An exposed strand edge poses a particular chemical problem: its backbone groups need hydrogen-bond partners in a precise register, while the side chains around it need neighbors of suitable size and polarity. The site considered here combines such an edge with nearby helices, on a Uma2 family endonuclease from Cyanophyceae, and the binder is a 94-residue miniprotein. All structures here are models, and every effect on binding is a computed estimate, untested by experiment.

The target sequence, possibly a single domain of the protein: MILQAKNQLTLQEFLHLPPGEGDTTYELVEGQAIAKMPPKKFHSKLTRALLNLIEQLCATKGEVCPELAVSLTRDGQDWVPVPDIVYISNERLPSDWEKEGVCSVPPDLVIEIISPGQTFGAMM

The starting binder: GKEEVLDLELKEPGIKSLKIKIDAEVEIDDDGNRKIRFRLELLVEDEDDGEVEEVEVDIIIFQPPKKAEPSVEVEAIEENGKKVLVIRIKIKVQ

Predicted starting complex, target first:
């Protein structure tokens, strides 16, 4: 018997996956759920500092969110990066922003902090 | 006049920078959309526990204003006897 393995995830399948072991964050890349590496001390401190700084500069002009899933399309496939920081200005916010759990529009600003051995690729 | 679109000044006290590499460029993606990408490679040591960490920081601004020019400045200073890593990222429109 030949088994055909289909491991391509649709956007909706990805968004409704049960939580993995621990508090692992996943991104959707080319049909695959890819785990992000957990942050170390400086990564965490830098993320907090950058988040506070962007909030001070832009909070009345848009939304700044840590670890927000961004639902995009690349090469005809669903692509859901989860950058460390996402900023979306008020003029770009989708009309359904308050109803959605992910960012469905291209953001204004993305910050990704990458540790050695982690591959972000050329995704964003 | 000039108008500043983004002026970020990050101060992180108690961090000794061992190596900093910085690049800022304007990119055009396959759909013709402009991006400004800042790429920082940081090798740092925490002065309190001696931990050494290497990170790459990608900061991406999508569809910036026309004629936007990026600049980045990094310095290490001392405040109250501690090293402070200071990173300043600016985007200005002419």
């Amino acid at each position: 018997m030949i088994l055909q393995a289909k491991n391509q995830l649709t956007l909706q399948e990805f968004l409704h996956l049960p939580p993995g072991e621990g508090d692992t964050t996943y991104e959707l890349v080319e049909g695959q759920a890819i785990a992000k590496m957990p942050p170390k001390k400086f990564h965490s401190k830098l993320t907090r500092a950058l988040l506070n700084l962007i909030e001070q500069l832009c909070a009345t002009k848009g939304e700044v969110c840590p670890e927000l899933a961004v639902s995009l399309t690349r090469d005809g496939q669903d692509w859901v990066p989860v950058p460390d920081i996402v900023y979306i200005s008020n003029e770009r916010l989708p009309s359904d922003w308050e109803k959605e759990g992910v960012c469905s529009v291209p953001p204004d600003l993305v910050i990704e902090i990458i540790s050695p051995g982690q591959t972000f690729g050329a995704m964003m | 006049g000039k108008e500043e679109v983004l002026d970020l000044e990050l101060k992180e006290p108690g961090i000794k920078s061992l190596k900093i590499k910085i690049d800022a460029e304007v990119e055009i993606d396959d759909d013709g959309n402009r991006k400004i990408r800042f790429r920082l490679e940081l090798l740092v040591e925490d002065e309190d526990d001696g931990e050494v960490e290497e990170v790459e920081v990608d900061i991406i601004i999508f569809q910036p204003p026309k004629k936007a020019e990026p600049s980045v400045e990094v310095e290490a200073i001392e405040e109250n006897g501690k090293k402070v890593l200071v990173i300043r990222i600016k985007i200005k429109v002419q």

At the outset, the binder's fourth strand pairs with the target backbone from Asp108 to Ile114. Its first strand lays leucines against the target's helical residues Leu46 to Leu57, and several binder side chains surround target Phe42. The starting design serves as the current lead until a variant improves on it, and substitutions always refer to the binder.

The Glu9→Val, Ile15→Met variant shows reduced predicted binding. Position 9 only grazes target Leu53 with either side chain. Met15 keeps the loop's contact with target Phe42 and also reaches Lys45, so these contacts do not explain the decline.

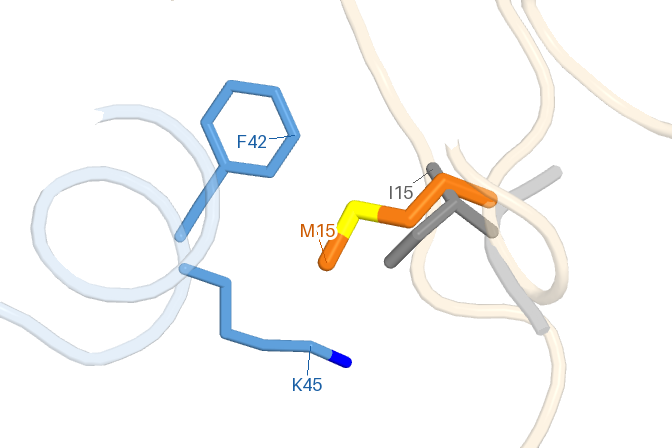
Ile15→Met beside target Phe42 and Lys45, with the old side chain in gray, the new one in orange and target residues in blue. Here and below, any dashes link polar atoms that lie close in one sampled model; the text goes by what most predictions agree on, which may be fewer bonds.

Against the current lead, Leu8→Phe with Phe62→Met is predicted to be weaker. Phe8 still meets target Leu53 and Leu57 but loses Ile54, perhaps because a rigid ring fits this helical surface less well. Met62 keeps the strand pairing with target Asp108 and adds contact with Pro107, yet its backbone no longer bonds to Arg92. Farther away, binder Glu53 loses its hydrogen bond to target Phe42.

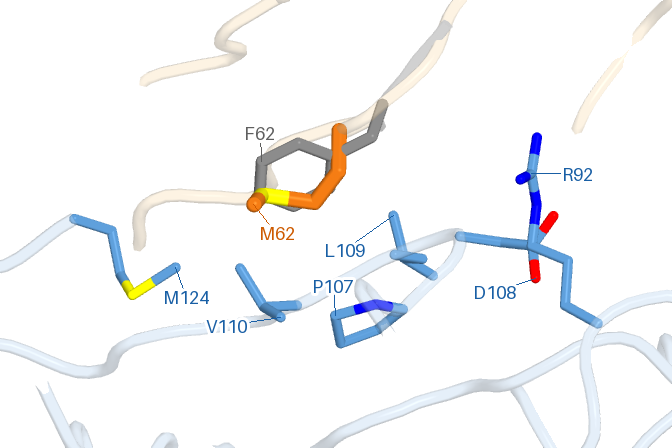
Phe62→Met among target Arg92, Pro107, Asp108, Val110 and Met124.

Under Glu53→Asp and Glu56→Asp, modeled binding is far worse. Glu53 lies against target Lys40 and Phe42 and hydrogen-bonds to the backbone of Phe42 and His43, at the start of a helix, where free amide groups welcome a carboxylate. Aspartate has the same charge but is one methylene shorter, and it makes neither bond. Asp56 retains its backbone pairing with target Ile114 but loses the side-chain contact. Lost reach is a likely cause at both positions.

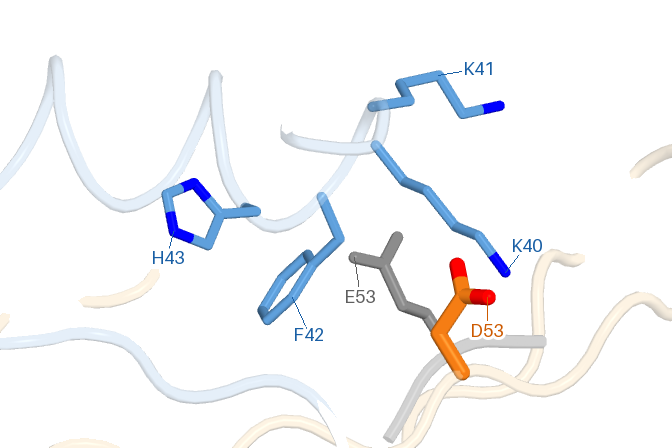
Glu53→Asp near target Lys40, Lys41, Phe42 and His43.

With Glu56→Ile and Asp58→Asn in place, the binder is expected to bind better. Both positions keep their backbone bonds, to target Ile114 and Glu112 respectively. Binder Leu85 now meets target Phe42, although Asp46 loses its salt bridge to target Lys45. Isoleucine favors strand geometry and may suit the nonpolar neighborhood of Ile114, but it gains no direct contact here, and the two substitutions cannot be credited separately. This variant becomes the current lead.

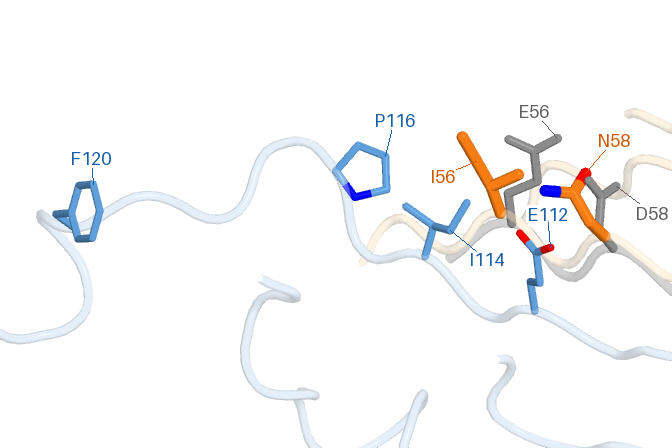
Glu56→Ile and Asp58→Asn alongside target Glu112, Ile114, Pro116 and Phe120.

If Ile60→Thr and Ile91→Phe are introduced, predicted affinity falls. Thr60 preserves the backbone bond to target Val110, and position 91 makes no lasting target contact with either residue. The contacts offer no clear cause, though a smaller, more polar side chain may be a poorer neighbor for Val110.

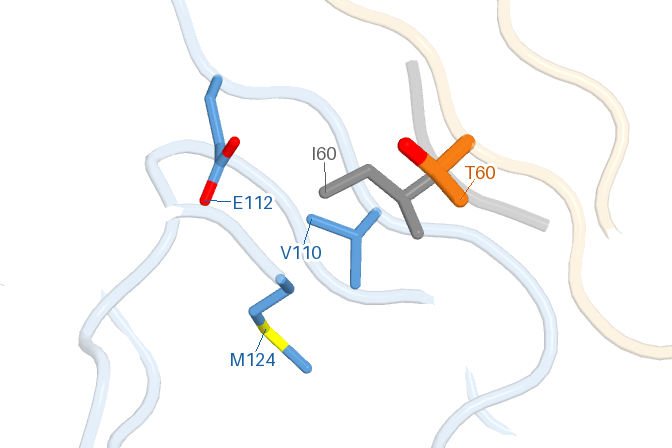
Ile60→Thr near target Val110, Glu112 and Met124.

Val57→Ile with Asn58→Glu yields a binder predicted to grip about as firmly as the current lead, which stays in place. The larger Ile57 keeps target Ile113 and reaches Leu46, while binder Glu53 loses its bond to target His43, so gains and losses may cancel. Glu58 still pairs with the backbone of target Glu112, which suggests that a negative charge is tolerable at position 58.

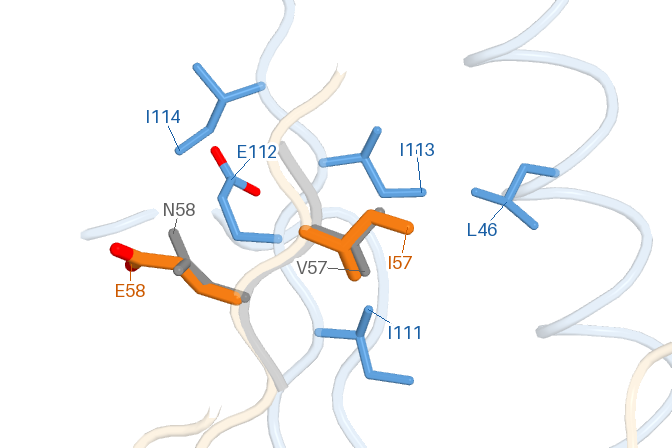
Val57→Ile and Asn58→Glu beside target Leu46 and the strand from Ile111 to Ile114.

The Glu54→Lys, Ile60→Ala variant shows lower computed binding. Lys54 rests against target Pro116 as glutamate does, and Ala60 still bonds to the Val110 backbone, but binder Phe62 slips off target Pro107. Alanine offers little nonpolar surface and is a poorer strand former than isoleucine, which may matter, as may the charge reversal at 54.

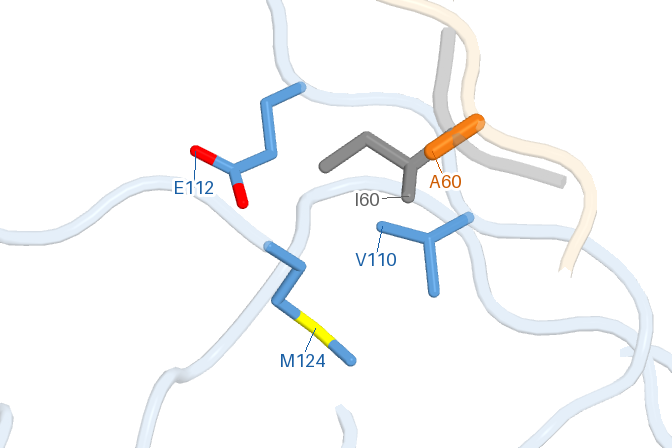
Ile60→Ala with target Val110, Glu112 and Met124.

Glu12→Ala with Glu54→Leu also comes out weaker than the current lead in the prediction. Ala12 gives up faint contacts with target Lys45 and Ala49, while Leu54 keeps Pro116. The more telling change is next door, where binder Glu53 loses its hydrogen bonds to target Phe42 and His43. A substitution can apparently keep its own contact while a neighbor's is disturbed.

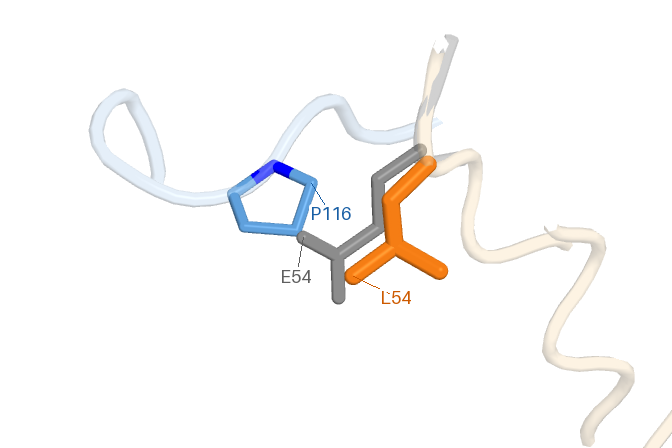
Glu54→Leu next to target Pro116.

Under Leu8→Val and Glu9→Asp, predicted binding is worse. Leu8 covers target Leu53 and Leu57, whereas the shorter valine meets Leu50, and Asp9 only brushes Ala49. The first strand seems to slide: binder Leu6 takes over target Leu53, and Leu10 leaves Ala49 and Leu50 for Phe42. Leucine's length probably helps to seat this strand.

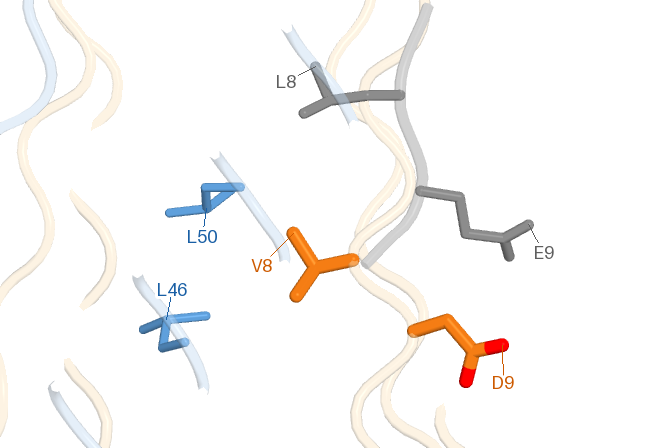
Leu8→Val and Glu9→Asp near target Leu46 and Leu50, with the old binder overlaid on the new pose.

With Asp30→Lys and Glu53→Tyr in place, the binder is expected to bind far worse. Lys30, in a loop previously clear of the target, gains a salt bridge to target Asp75. Tyr53, however, merely skims target Lys41 and loses the bonds to Phe42 and His43. Both a shorter acid and a bulky aromatic residue thus accompany large losses, pointing to a need for glutamate's reach and carboxylate together.

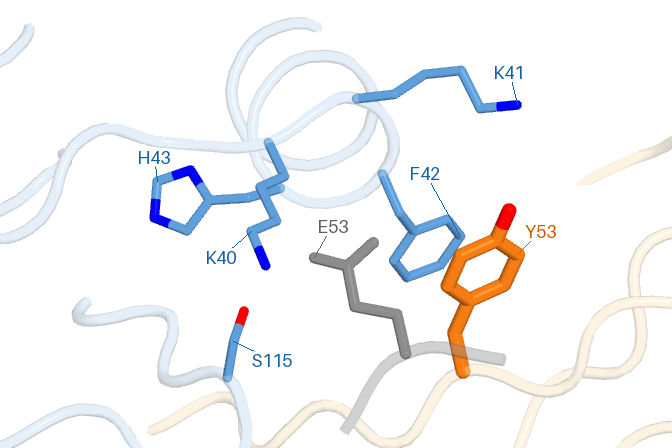
Glu53→Tyr near target Lys40, Lys41, Phe42, His43 and Ser115.

Given Asp30→Leu and Val57→His, computed affinity drops sharply. Leu30 stays away from the target. The binder adopts a different pose, with His57 against target Leu53 and Leu57 instead of Ile113. A polar ring is probably hard to accommodate in the nonpolar space that valine occupies.

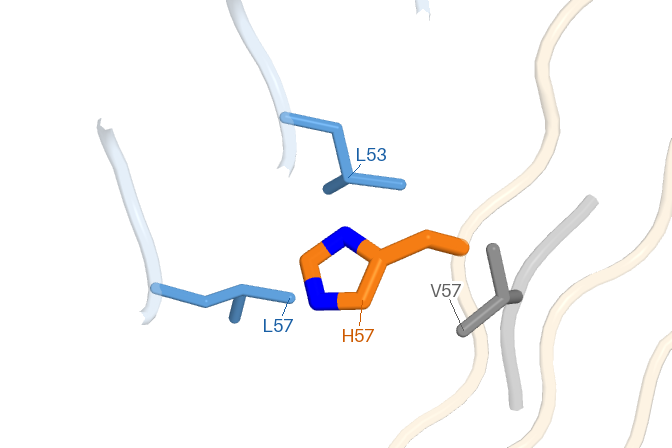
Val57→His with target Leu53 and Leu57, the old binder superposed on the new pose.

Glu9→Phe with Phe62→Val yields a binder predicted to grip less firmly. Phe9 finds no lasting partner. Val62 keeps the backbone bond to target Asp108 but loses the ring's contacts with Pro107, Asp108 and Val110, along with the bond to Arg92. Taken with the methionine variant, this suggests that a broad aromatic side chain best secures this end of the strand.

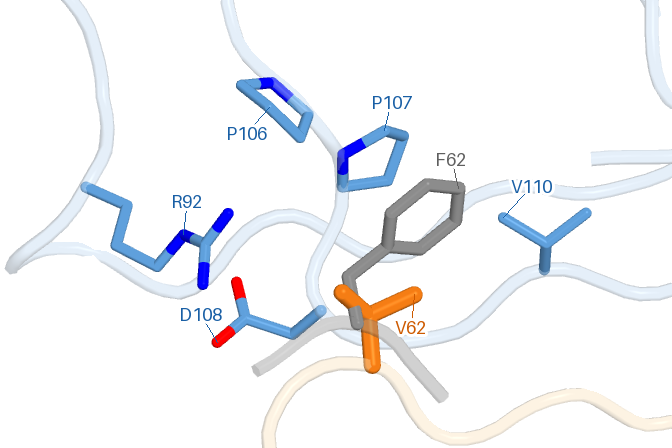
Phe62→Val among target Arg92, Pro106, Pro107, Asp108 and Val110.

The Glu12→Ala, Ile60→Glu variant shows greatly reduced predicted binding. Ala12 again loses its marginal contacts, Glu60 keeps the backbone bond to target Val110, and binder Glu53 and Leu85 let go of target His43 and Phe42 respectively. The earlier Ala12 variant suffers less, which casts suspicion on Glu60. Its carboxylate may be poorly placed near nonpolar Val110 and acidic Glu112 of the target.

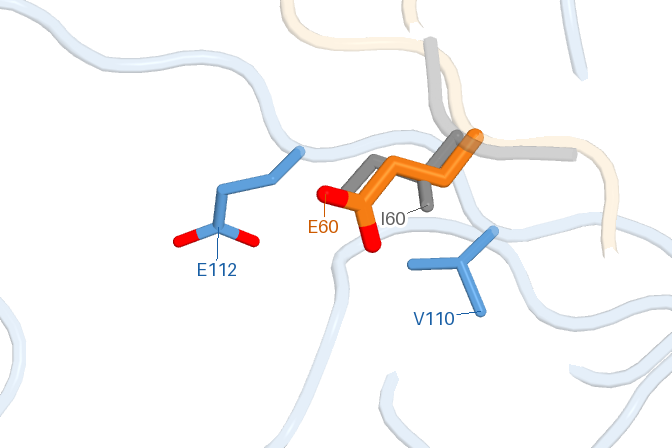
Ile60→Glu beside target Val110 and Glu112.

Compared with the current lead, Leu10→Phe with Ile59→Asn is modeled as far weaker. Leu10 sits against target Leu46, Ala49 and Leu50, and Ile59 against Ile111. In the variant the pose changes, Phe10 ends up at target Lys61, and Asn59 has no stable contact. Either the added bulk or the polar amide could disrupt this hydrophobic center.

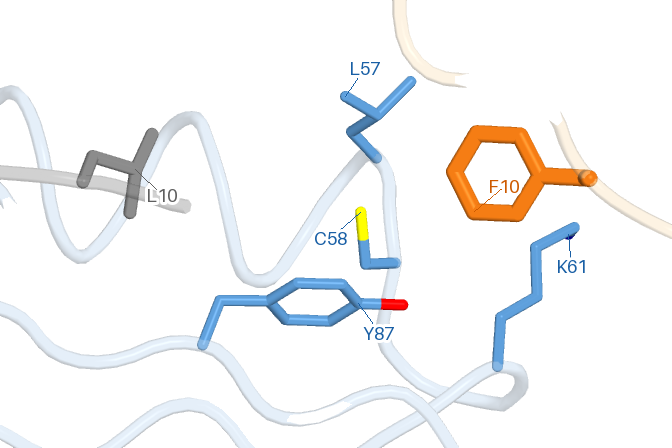
Leu10→Phe near target Leu57, Cys58, Lys61 and Tyr87, with the old binder aligned to the new pose.

Under Ile56→Thr and Val57→Ile, binding is predicted to be worse. Thr56 keeps the backbone bond to target Ile114, while Ile57 this time trades Ile113 for Leu46, and binder Leu85 leaves target Phe42. Since Ile57 is tolerated alongside Glu58, the smaller, more polar residue at 56 is the likelier cause, though it is not tested alone.

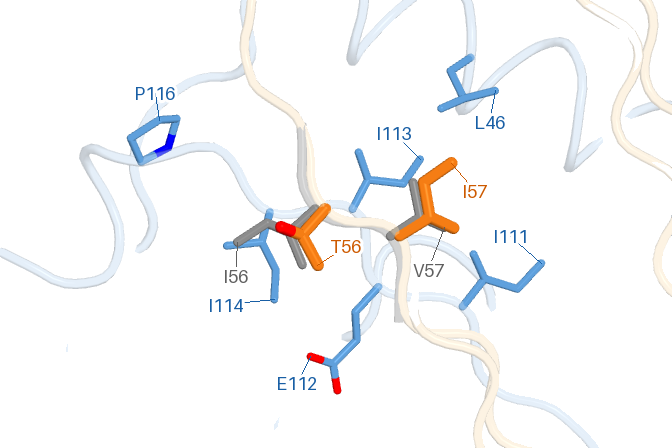
Ile56→Thr and Val57→Ile with target Leu46, Ile111 through Ile114, and Pro116.

With Lys35→Arg and Ile91→Phe in place, the binder is expected to bind better. Neither original residue has a lasting target contact. Arg35 now lightly meets target Thr73 and Trp79, and Phe91 rests on Leu109. Binder Asp30 gains a hydrogen bond to target Thr73, and Asn58 one to the Met124 backbone. The gain plausibly comes from a wider interface, but Phe91 makes no such contact in the Thr60 variant, so its contribution seems to depend on context. This variant becomes the current lead.

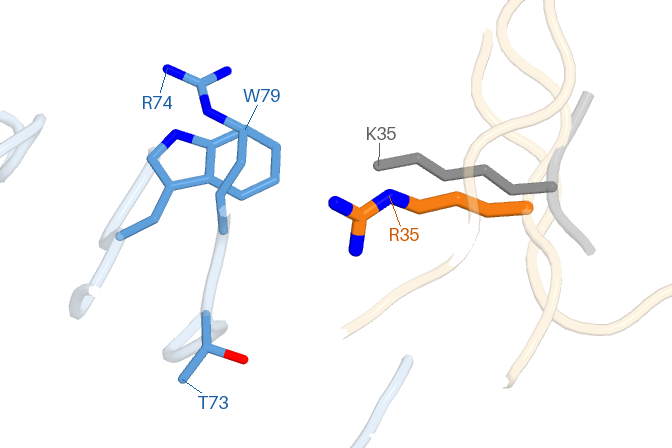
Lys35→Arg near target Thr73, Arg74 and Trp79.

That lead is the best design overall, carrying Lys35→Arg, Glu56→Ile, Asp58→Asn and Ile91→Phe. It is predicted to bind better than the starting design, and its interface is modeled with confidence.

The final binder: GKEEVLDLELKEPGIKSLKIKIDAEVEIDDDGNRRIRFRLELLVEDEDDGEVEEVIVNIIIFQPPKKAEPSVEVEAIEENGKKVLVIRIKFKVQ

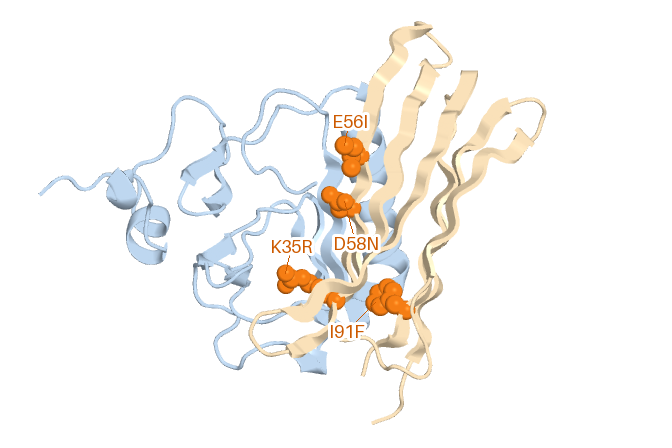
The whole final complex, with the target in pale blue, the binder in pale orange and side chains that differ from the start as orange spheres.

For this target, the predictions favor a binder strand whose positions 56, 58, 60 and 62 pair with target Ile114, Glu112, Val110 and Asp108. Pairing alone appears insufficient, since many poorer variants keep it. The favored side chains are isoleucine at 56 and 60, phenylalanine at 62, and aliphatic residues at 57 and 59 facing target Ile113 and Ile111, while 58 accepts asparagine or glutamate. Glutamate at 53 suits the helix backbone at target Phe42 and His43, leucines at 8 and 10 cover the helical patch from Ala49 to Leu57, and Arg35 with Phe91 extends the rim.

Because every variant pairs two substitutions, these preferences remain inferences. The predictions argue against shortening or replacing Glu53, placing polar or charged groups at 57, 59 or 60, resizing the leucines at 8 and 10, and giving up the ring at 62.